Researcher: Which surface of this bacterial DUF302 domain-containing protein does our 81-residue minibinder cover?
The target is: MKMVRVLFAGAVAILWAGAASADVVSAKAKGSYGEVKDSVVLAIQAKGFKIDYTAHIGNMLERTGKDVGSTKRVFGNAEALQFCSAVVSRKMMEDKASNIAYCPYVIALYTLPDDPKTVYVVYRRGLPDVDALLAGIVKEALQ
The starting binder is: EEEEEEFSEEFEEYVEAVVEEEAEEFRAKLEERAEGGAAMEVPPEEIMAKYIKMLRRRLRKEYLRRLEEDDEDDEDDEEEQ

The predicted pose of the binder on its target:
Amino acid sequence: MKMVRVLFAGAVAILWAGAASADVVSAKAKGSYGEVKDSVVLAIQAKGFKIDYTAHIGNMLERTGKDVGSTKRVFGNAEALQFCSAVVSRKMMEDKASNIAYCPYVIALYTLPDDPKTVYVVYRRGLPDVDALLAGIVKEALQ
Amino acid sequence: EEEEEEFSEEFEEYVEAVVEEEAEEFRAKLEERAEGGAAMEVPPEEIMAKYIKMLRRRLRKEYLRRLEEDDEDDEDDEEEQ
């Protein structure tokens, strides 16, 4: 008597538990986008850093929205300020080369279309020392 | 093109007094950071000039905002307290 075993190809349900955005720090300030951005730039520079690149995220979404068939306007303004530290970042990478993933540091700013006088200033948490540095910059900028 | 607001001489004296005091405090903070071994990739004088310009702009804008707020308060500004 031959036993026929039906192999159940178990559907591999890939449960993608998306990481919660608990690792995003968000602060907000009242003022125009330009004025709040100026304060953040000043606070970065006062810490001794130079902004190496500014990503124009809002402009990119506006430029590409028609091509992808999107009608939702996500931001009024949105930019990401990218900077690194010749001292701090060097020390981190000397400790562990894969820490290059935490450079450049990024502080982003945005407004929502319906509320242009509330500016959000955000960054991602990563390494404790970088987190403390970014928190200090944001606190100084928004005083 | 320059836009000039006419401000009273008393207000301009107030602005310059605040700027002098705040700039001295800010300069001391920059010097403290530099003495602590932080590399400064932007020259301190450039940072100071930007701070002073921002501070003057904020003081004048806050003054104008308070003038506008006072006019609105006189007409119809009620809080629930």

Modeller: It covers a target helix bearing E35, D38, S39, L42, Q45, A46 and K47, then a loop with G48 and K50. The binder uses two helices and their connecting loop. All structures and outcomes here are model predictions, untested by experiment.

Researcher: We begin with F26I+K29R+R33Q+M40Y. The binder's F26 rests on target A46, R33 hydrogen-bonds to A46's backbone and lies against target K47, M40 covers target G48, and K29 has no steady partner. Does this candidate hold on any differently?

Modeller: Yes, it is predicted to lose hold, so the starting design remains the parent. It cannot be placed reliably on the target. Disturbing the contacts around target A46 and G48 may be responsible, but no single mutation can be blamed.

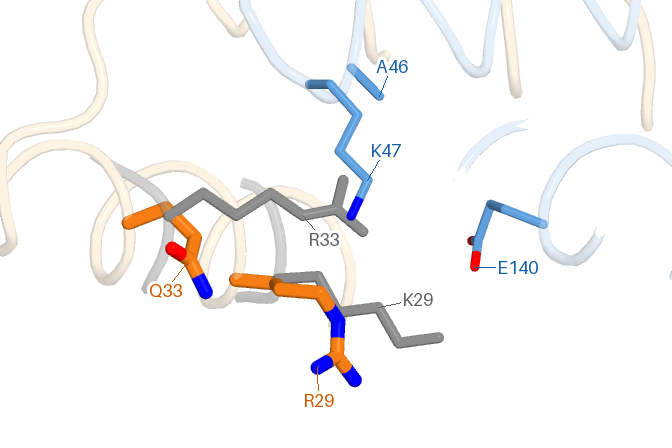
Binder mutations R33Q and K29R near target A46, K47 and E140, with old side chains gray, new ones orange and target residues blue. Each close-up shows one of several predicted models, with close polar atoms joined by dashes; some don't hold up in repeat predictions, and the text doesn't count them.

Researcher: The binder's loop residue E41 makes a backbone-to-backbone hydrogen bond with target G48 and leans on target K50. True or false: E41D would favor binding.

Modeller: False; it is predicted to disfavor binding and is dropped. No dependable complex emerges. Aspartate keeps the charge, so its shorter reach or different backbone preferences may be the trouble.

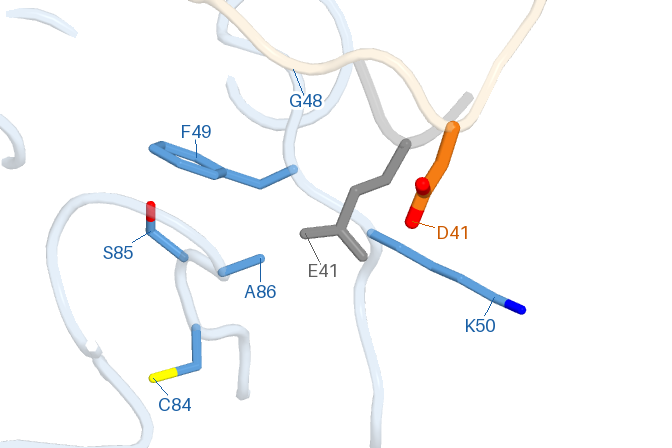
Binder E41D beside target G48, K50 and A86.

Researcher: K61, on the binder's second helix, lies against target E35 and forms a salt bridge with it. Does binding survive K61R intact?

Modeller: Yes, predicted binding is intact, and the parent stays. Arginine keeps the bridge, suggesting that either positive side chain serves.

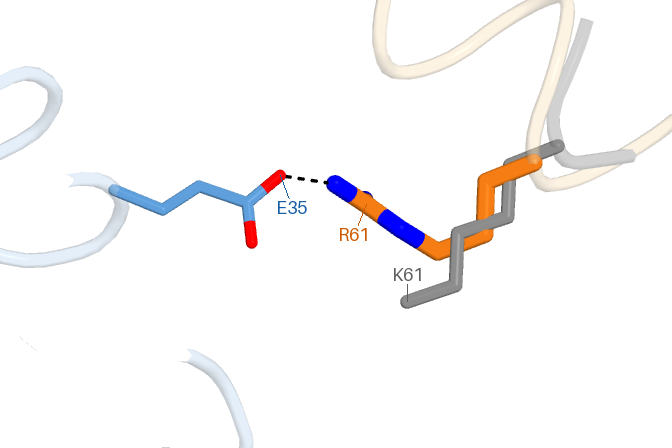
Binder K61R beside target E35.

Researcher: The binder's loop residue A39 only grazes target K47, G48 and V87. Does swapping in A39L change its hold?

Modeller: Yes, it is predicted to hold on far better, and this becomes the parent. Leucine merely brushes target G48, A86 and V87. Elsewhere, binder K50 meets target V41 and binder M54 meets target D38, while binder F26 and I47 leave target A46. Leucine may help seat the loop, but its own contacts don't explain so large a gain.

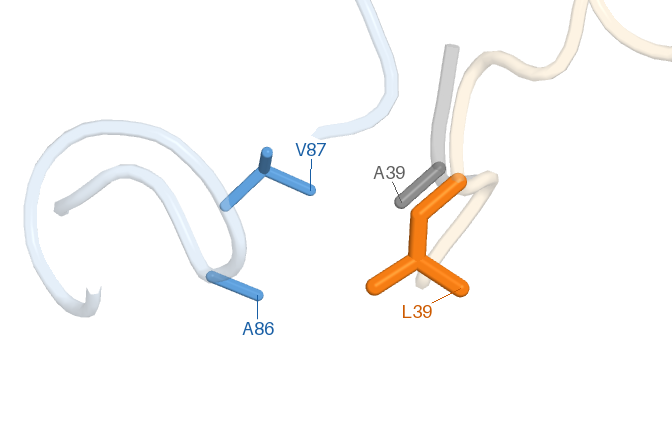
Binder A39L near target A86 and V87.

Researcher: E22, on the binder's first helix, has no lasting target contact. True or false: E22L would favor binding over the parent.

Modeller: False; predicted binding is essentially unaffected, so we keep the parent. Leucine finds no partner either. Binder F26 regains target A46 and binder M54 loses target D38 and S39, to no net effect.

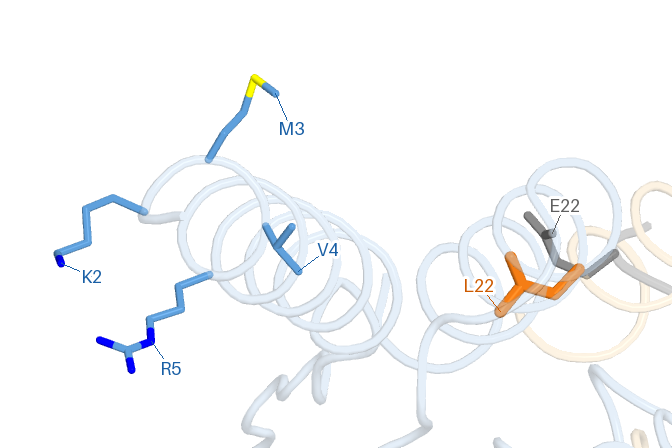
Binder E22L with target K2, M3, V4 and R5.

Researcher: The binder's L59, in the second helix, also lacks a steady partner. Does binding survive L59F intact?

Modeller: Yes, intact in the prediction, and the parent stands. The ring doesn't engage the target, so its extra bulk presumably has nothing to bury against.

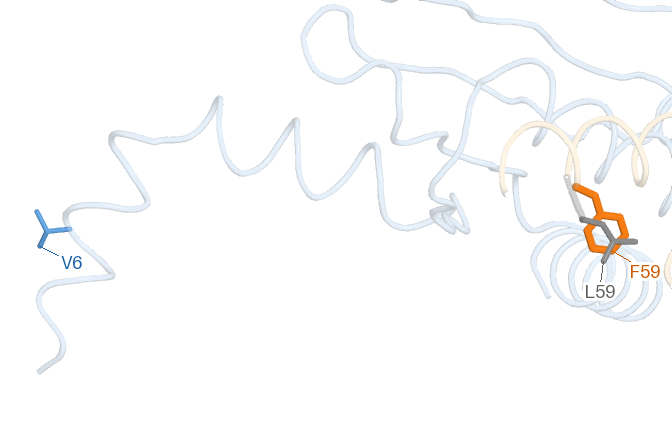
Binder L59F with target V6.

Researcher: E25, in the binder's first helix, makes no consistent target contact. Does E25A alter the hold?

Modeller: Not really; the computed hold is much as before, and we leave it out. Alanine is equally unengaged, so this charge seems dispensable.

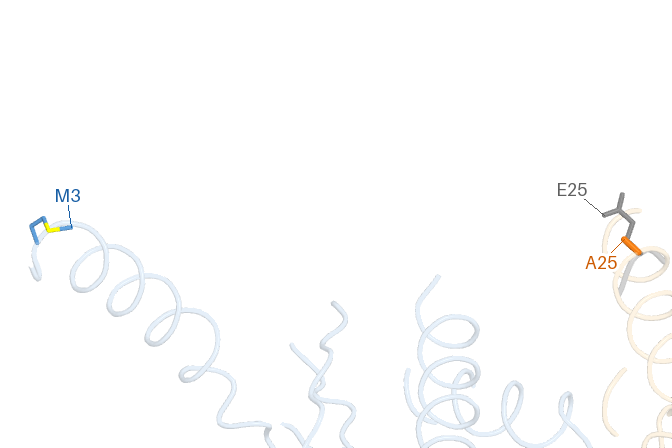
Binder E25A with target M3.

Researcher: The binder's M54 reaches from the second helix onto target D38, S39 and L42. True or false: M54T would favor binding.

Modeller: False; binding is expected to stay about the same, as does the parent. The shorter threonine only skims those residues, which suggests that close packing here isn't essential.

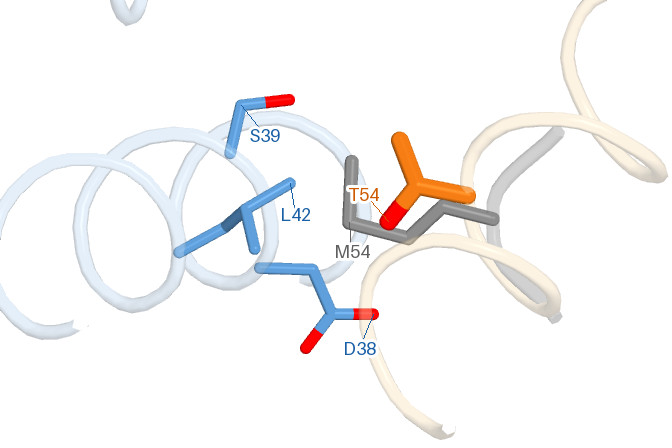
Binder M54T facing target D38, S39 and L42.

Researcher: The binder's loop residue V42 nestles against target Q45 and K50. Does binding survive V42I intact?

Modeller: No, it weakens in the prediction, so valine stays. Isoleucine keeps the same partners, but binder K50 trades its packing against target V41 and L42 for a hydrogen bond to target Q45, and binder M54 loses target D38. The extra carbon may nudge the second helix out of place.

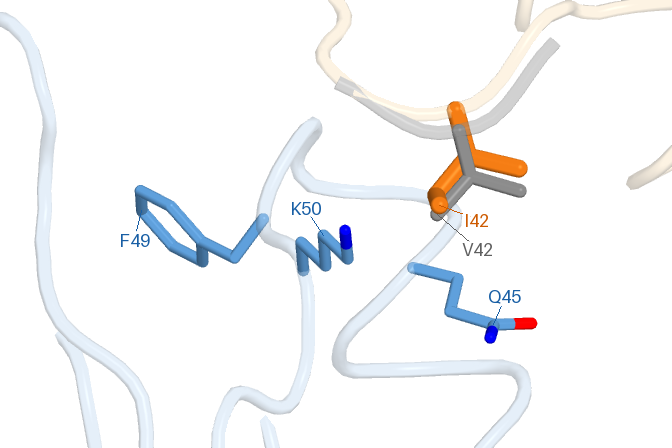
Binder V42I beside target Q45, F49 and K50.

Researcher: Consider E22K+M40F+V42G+R57H. In the parent, E22 is unengaged, M40 covers target G48, V42 meets target Q45 and K50, and R57 just reaches target E35. Does the binder hold on differently?

Modeller: Yes, it is predicted to hold far worse, and we discard it. There is no trustworthy placement to inspect. Glycine would remove valine's packing and loosen the loop, a plausible cause that this combination cannot isolate.

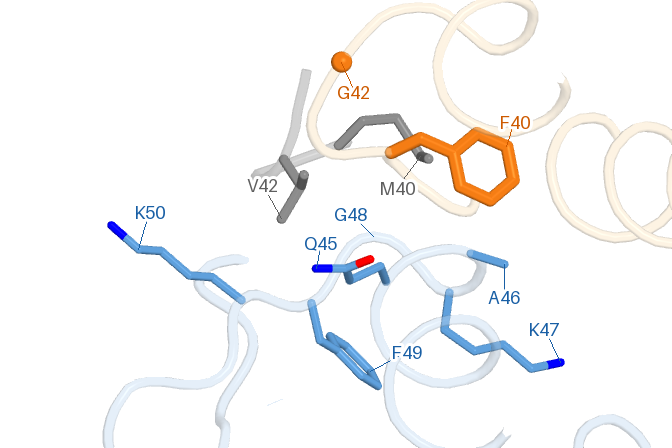
Binder M40F and V42G along target Q45, A46, G48 and K50.

Researcher: The binder's L39 brushes target G48, A86 and V87. Its R57 grazes target E35, K61 bridges to that glutamate, and E62 has no stable contact. True or false: L39D+R57Q+K61G+E62F would favor binding.

Modeller: False; it is predicted to disfavor binding strongly, and the parent stays. The binder's position becomes uncertain. Putting a charge by nonpolar residues, removing positive charges near target E35 and placing glycine in a helix could each contribute.

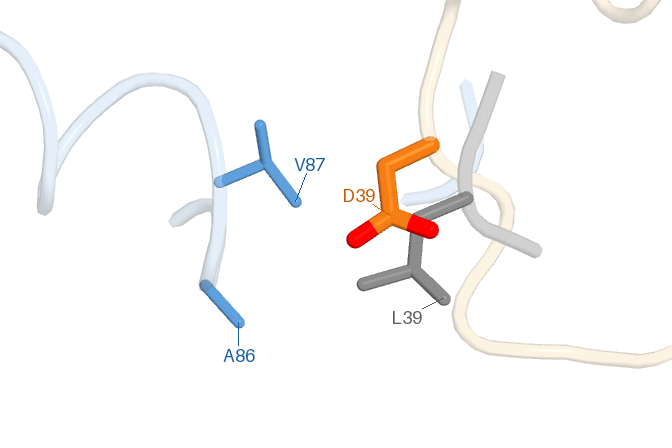
Binder L39D near target A86 and V87.

Researcher: E41D comes up again, now alongside L39. The binder's E41 still bonds to target G48 through its backbone and leans on target K50. Does binding survive intact?

Modeller: No, predicted binding weakens greatly, so glutamate stays. Again no reliable complex forms. Seeing this on two parents strengthens the inference that aspartate fits this loop poorly.

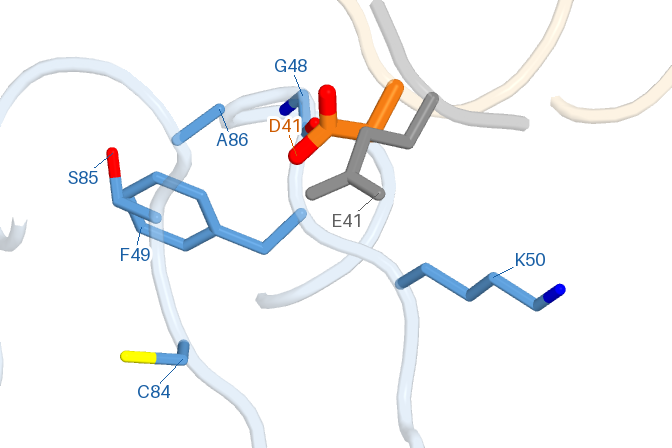
Binder E41D near target G48, K50 and A86.

Researcher: E21, on the binder's first helix, has no regular target partner. Does swapping in E21T make a difference?

Modeller: Not really; modelled binding is about the same, and the parent is unchanged. Threonine also stays clear of the target, which probably explains it.

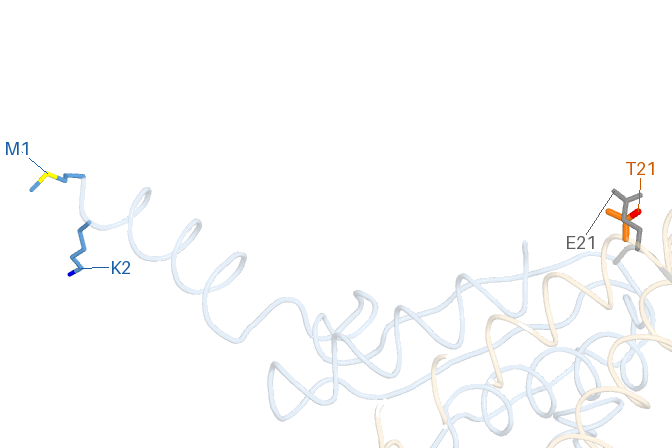
Binder E21T with target M1 and K2.

Researcher: The binder's loop residue M40 lies over target G48. True or false: M40F alone would favor binding.

Modeller: True in the prediction, and it becomes the parent. Phenylalanine covers both target A46 and G48, whose small size probably leaves room for a flat ring. Binder I47 regains target A46 and binder K29 bridges to target E140, though binder K50 loses target V41. So the earlier combination containing M40F concealed a useful mutation.

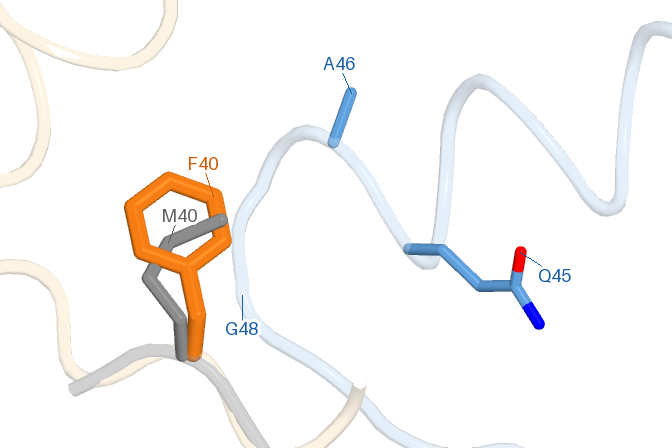
Binder M40F beside target Q45, A46 and G48.

Researcher: Take R33K+A38V+F40L+Y51R. The binder's R33 bonds to target A46's backbone, bridges to target E140 and lies against the like-charged target K47. Its A38 grazes that lysine, F40 covers target A46 and G48, and Y51 rests on target L42. Does binding survive intact?

Modeller: Yes, it is predicted to be intact, and we keep the parent. K33 retains only the backbone bond, V38 and L40 touch lightly, and R51 still meets target L42. Binder K29 loses its bridge, while binder K50 gains a bridge to target D38 and packing against target V41. Gains and losses may cancel.

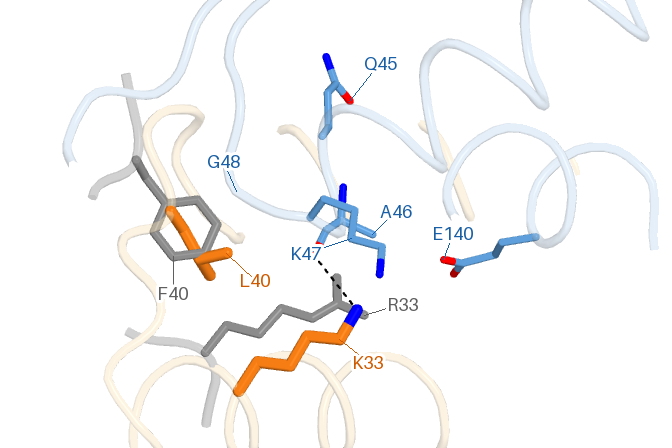
Binder R33K and F40L near target A46, K47, G48 and E140.

Researcher: In E2V+E20P+A38V+K50L, the binder's E2 and E20 start without steady contacts, A38 grazes target K47, and K50 now only skims target L42 and Q45. Does the hold change?

Modeller: Yes, it is predicted to hold on better, and the whole set enters the parent. L50 settles against target D38, V41 and L42, whereas V2 and P20 remain unengaged and V38 brushes target K47 and G48. Binder K53 gains a bridge to target D38, binder K29 loses its bridge, and binder R33 leaves target K47. Leucine covering a nonpolar patch is the likeliest reason, though no candidate isolates it.

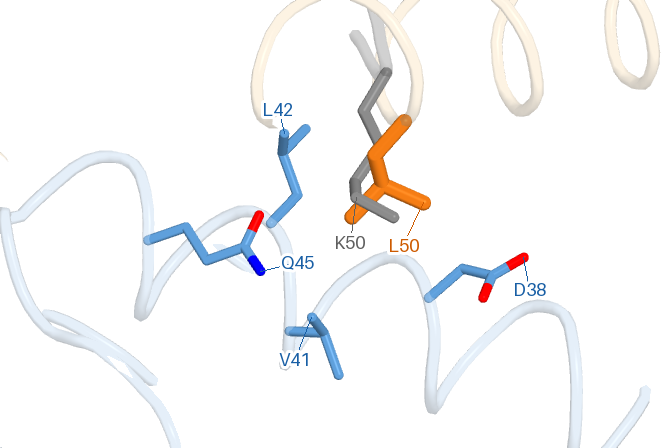
Binder K50L facing target D38, V41, L42 and Q45.

Researcher: The binder's V2 and L64 lack steady partners, V38 brushes target K47 and G48, and M54 lies across target D38, S39 and L42. True or false: V2E+V38A+M54V+L64A would favor binding.

Modeller: False; it is expected to disfavor binding, so the parent stands. V54 misses target S39, A38 loses touch, and binder R33 again nears the like-charged target K47. E2 and A64 contact nothing steadily. Since threonine was tolerated at 54, shortening that side chain is a doubtful explanation by itself.

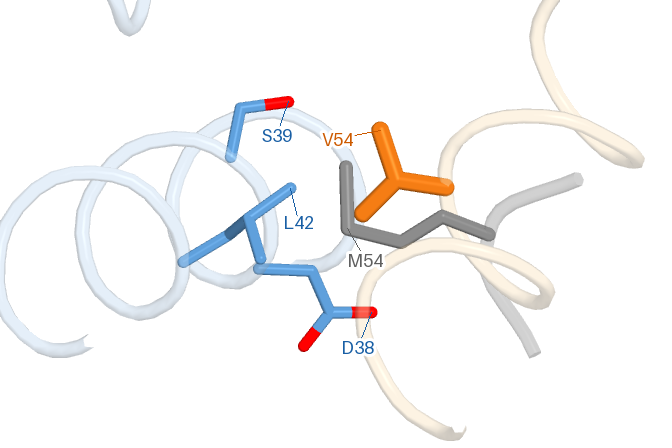
Binder M54V facing target D38, S39 and L42.

Researcher: Now L39A+E41R+L50M+R57P. The binder's L39 grazes target G48 and A86, and E41 bonds to target G48 while touching target K50 and A86. Binder L50 covers target D38, V41 and L42, and R57 touches target E35 and bridges to D38. Does binding survive intact?

Modeller: No, predicted binding weakens, and we drop it. R41 keeps the backbone bond and adds a bridge to target D52, M50 keeps leucine's partners, and A39 only grazes target G48. Both P57 and binder K53 lack their former bridges to target D38. Those losses, proline's strain on the helix and undoing A39L are all plausible causes.

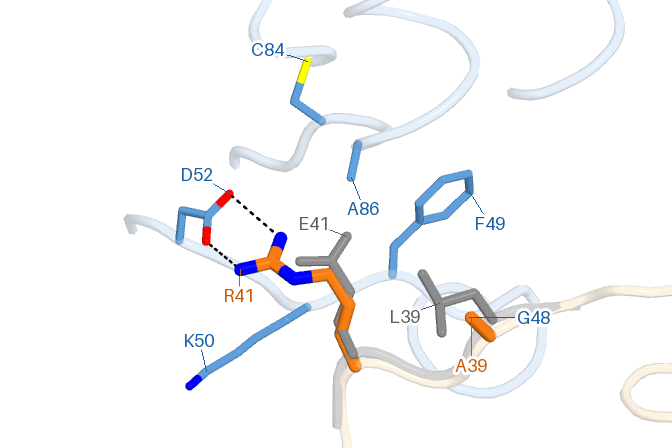
Binder E41R and L39A near target G48, K50, D52 and A86.

Researcher: The binder's F26 and Y51 rest on target L42, L39 brushes target G48 and A86, and L50 covers target D38, V41 and L42. With F26Y+L39V+L50F+Y51L, does it hold on differently?

Modeller: Not really; predicted binding is about level, and the parent stays. Y26 adds target A46, V39 meets target V87, and F50 and L51 keep their partners. Binder K29 regains its bridge as binder K53 loses its own. These positions seem to accept several largely nonpolar shapes.

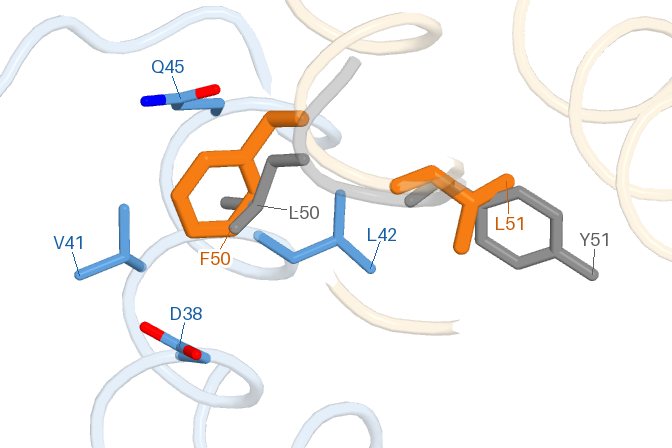
Binder L50F and Y51L facing target D38, V41, L42 and Q45.

Researcher: Which design comes out best overall?

Modeller: The one carrying E2V+E20P+A38V+A39L+M40F+K50L, with a confidently modelled interface and far better predicted binding than the start.
Its sequence is: EVEEEEFSEEFEEYVEAVVPEEAEEFRAKLEERAEGGVLFEVPPEEIMALYIKMLRRRLRKEYLRRLEEDDEDDEDDEEEQ

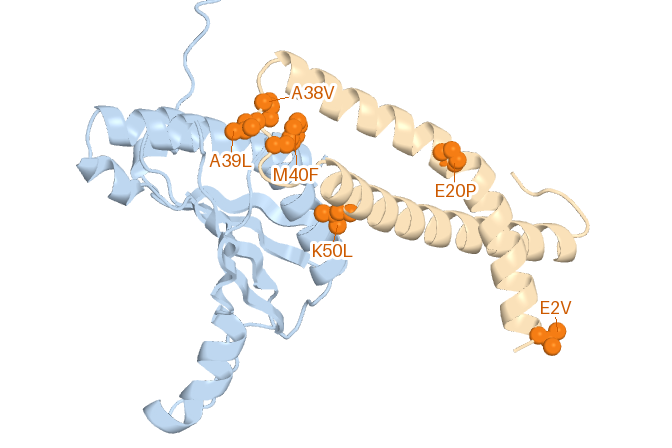
The final complex, with the target pale blue, the binder pale orange and side chains that differ from the start as orange spheres.

Researcher: What does this target want from a binder?

Modeller: The predictions favor nonpolar cover for target V41, L42 and A46, supplied by binder F26, L30, L50, Y51 and M54. In the binder's loop, they favor leucine over alanine at 39, phenylalanine over methionine at 40, and valine at 42 against target Q45 and K50, with E41's backbone bonded to target G48. Positive side chains flank this core: binder K53, R57 and K61 meet target D38 and E35, while binder R33 reaches target E140 and the backbone of A46.

The clearest things to avoid are aspartate at binder position 41 and isoleucine at 42. Glycine at 42, aspartate at 39, and glycine or proline in the second helix are suspect, but appear only in combinations. Single mutations at binder positions without target contact bring no predicted gain.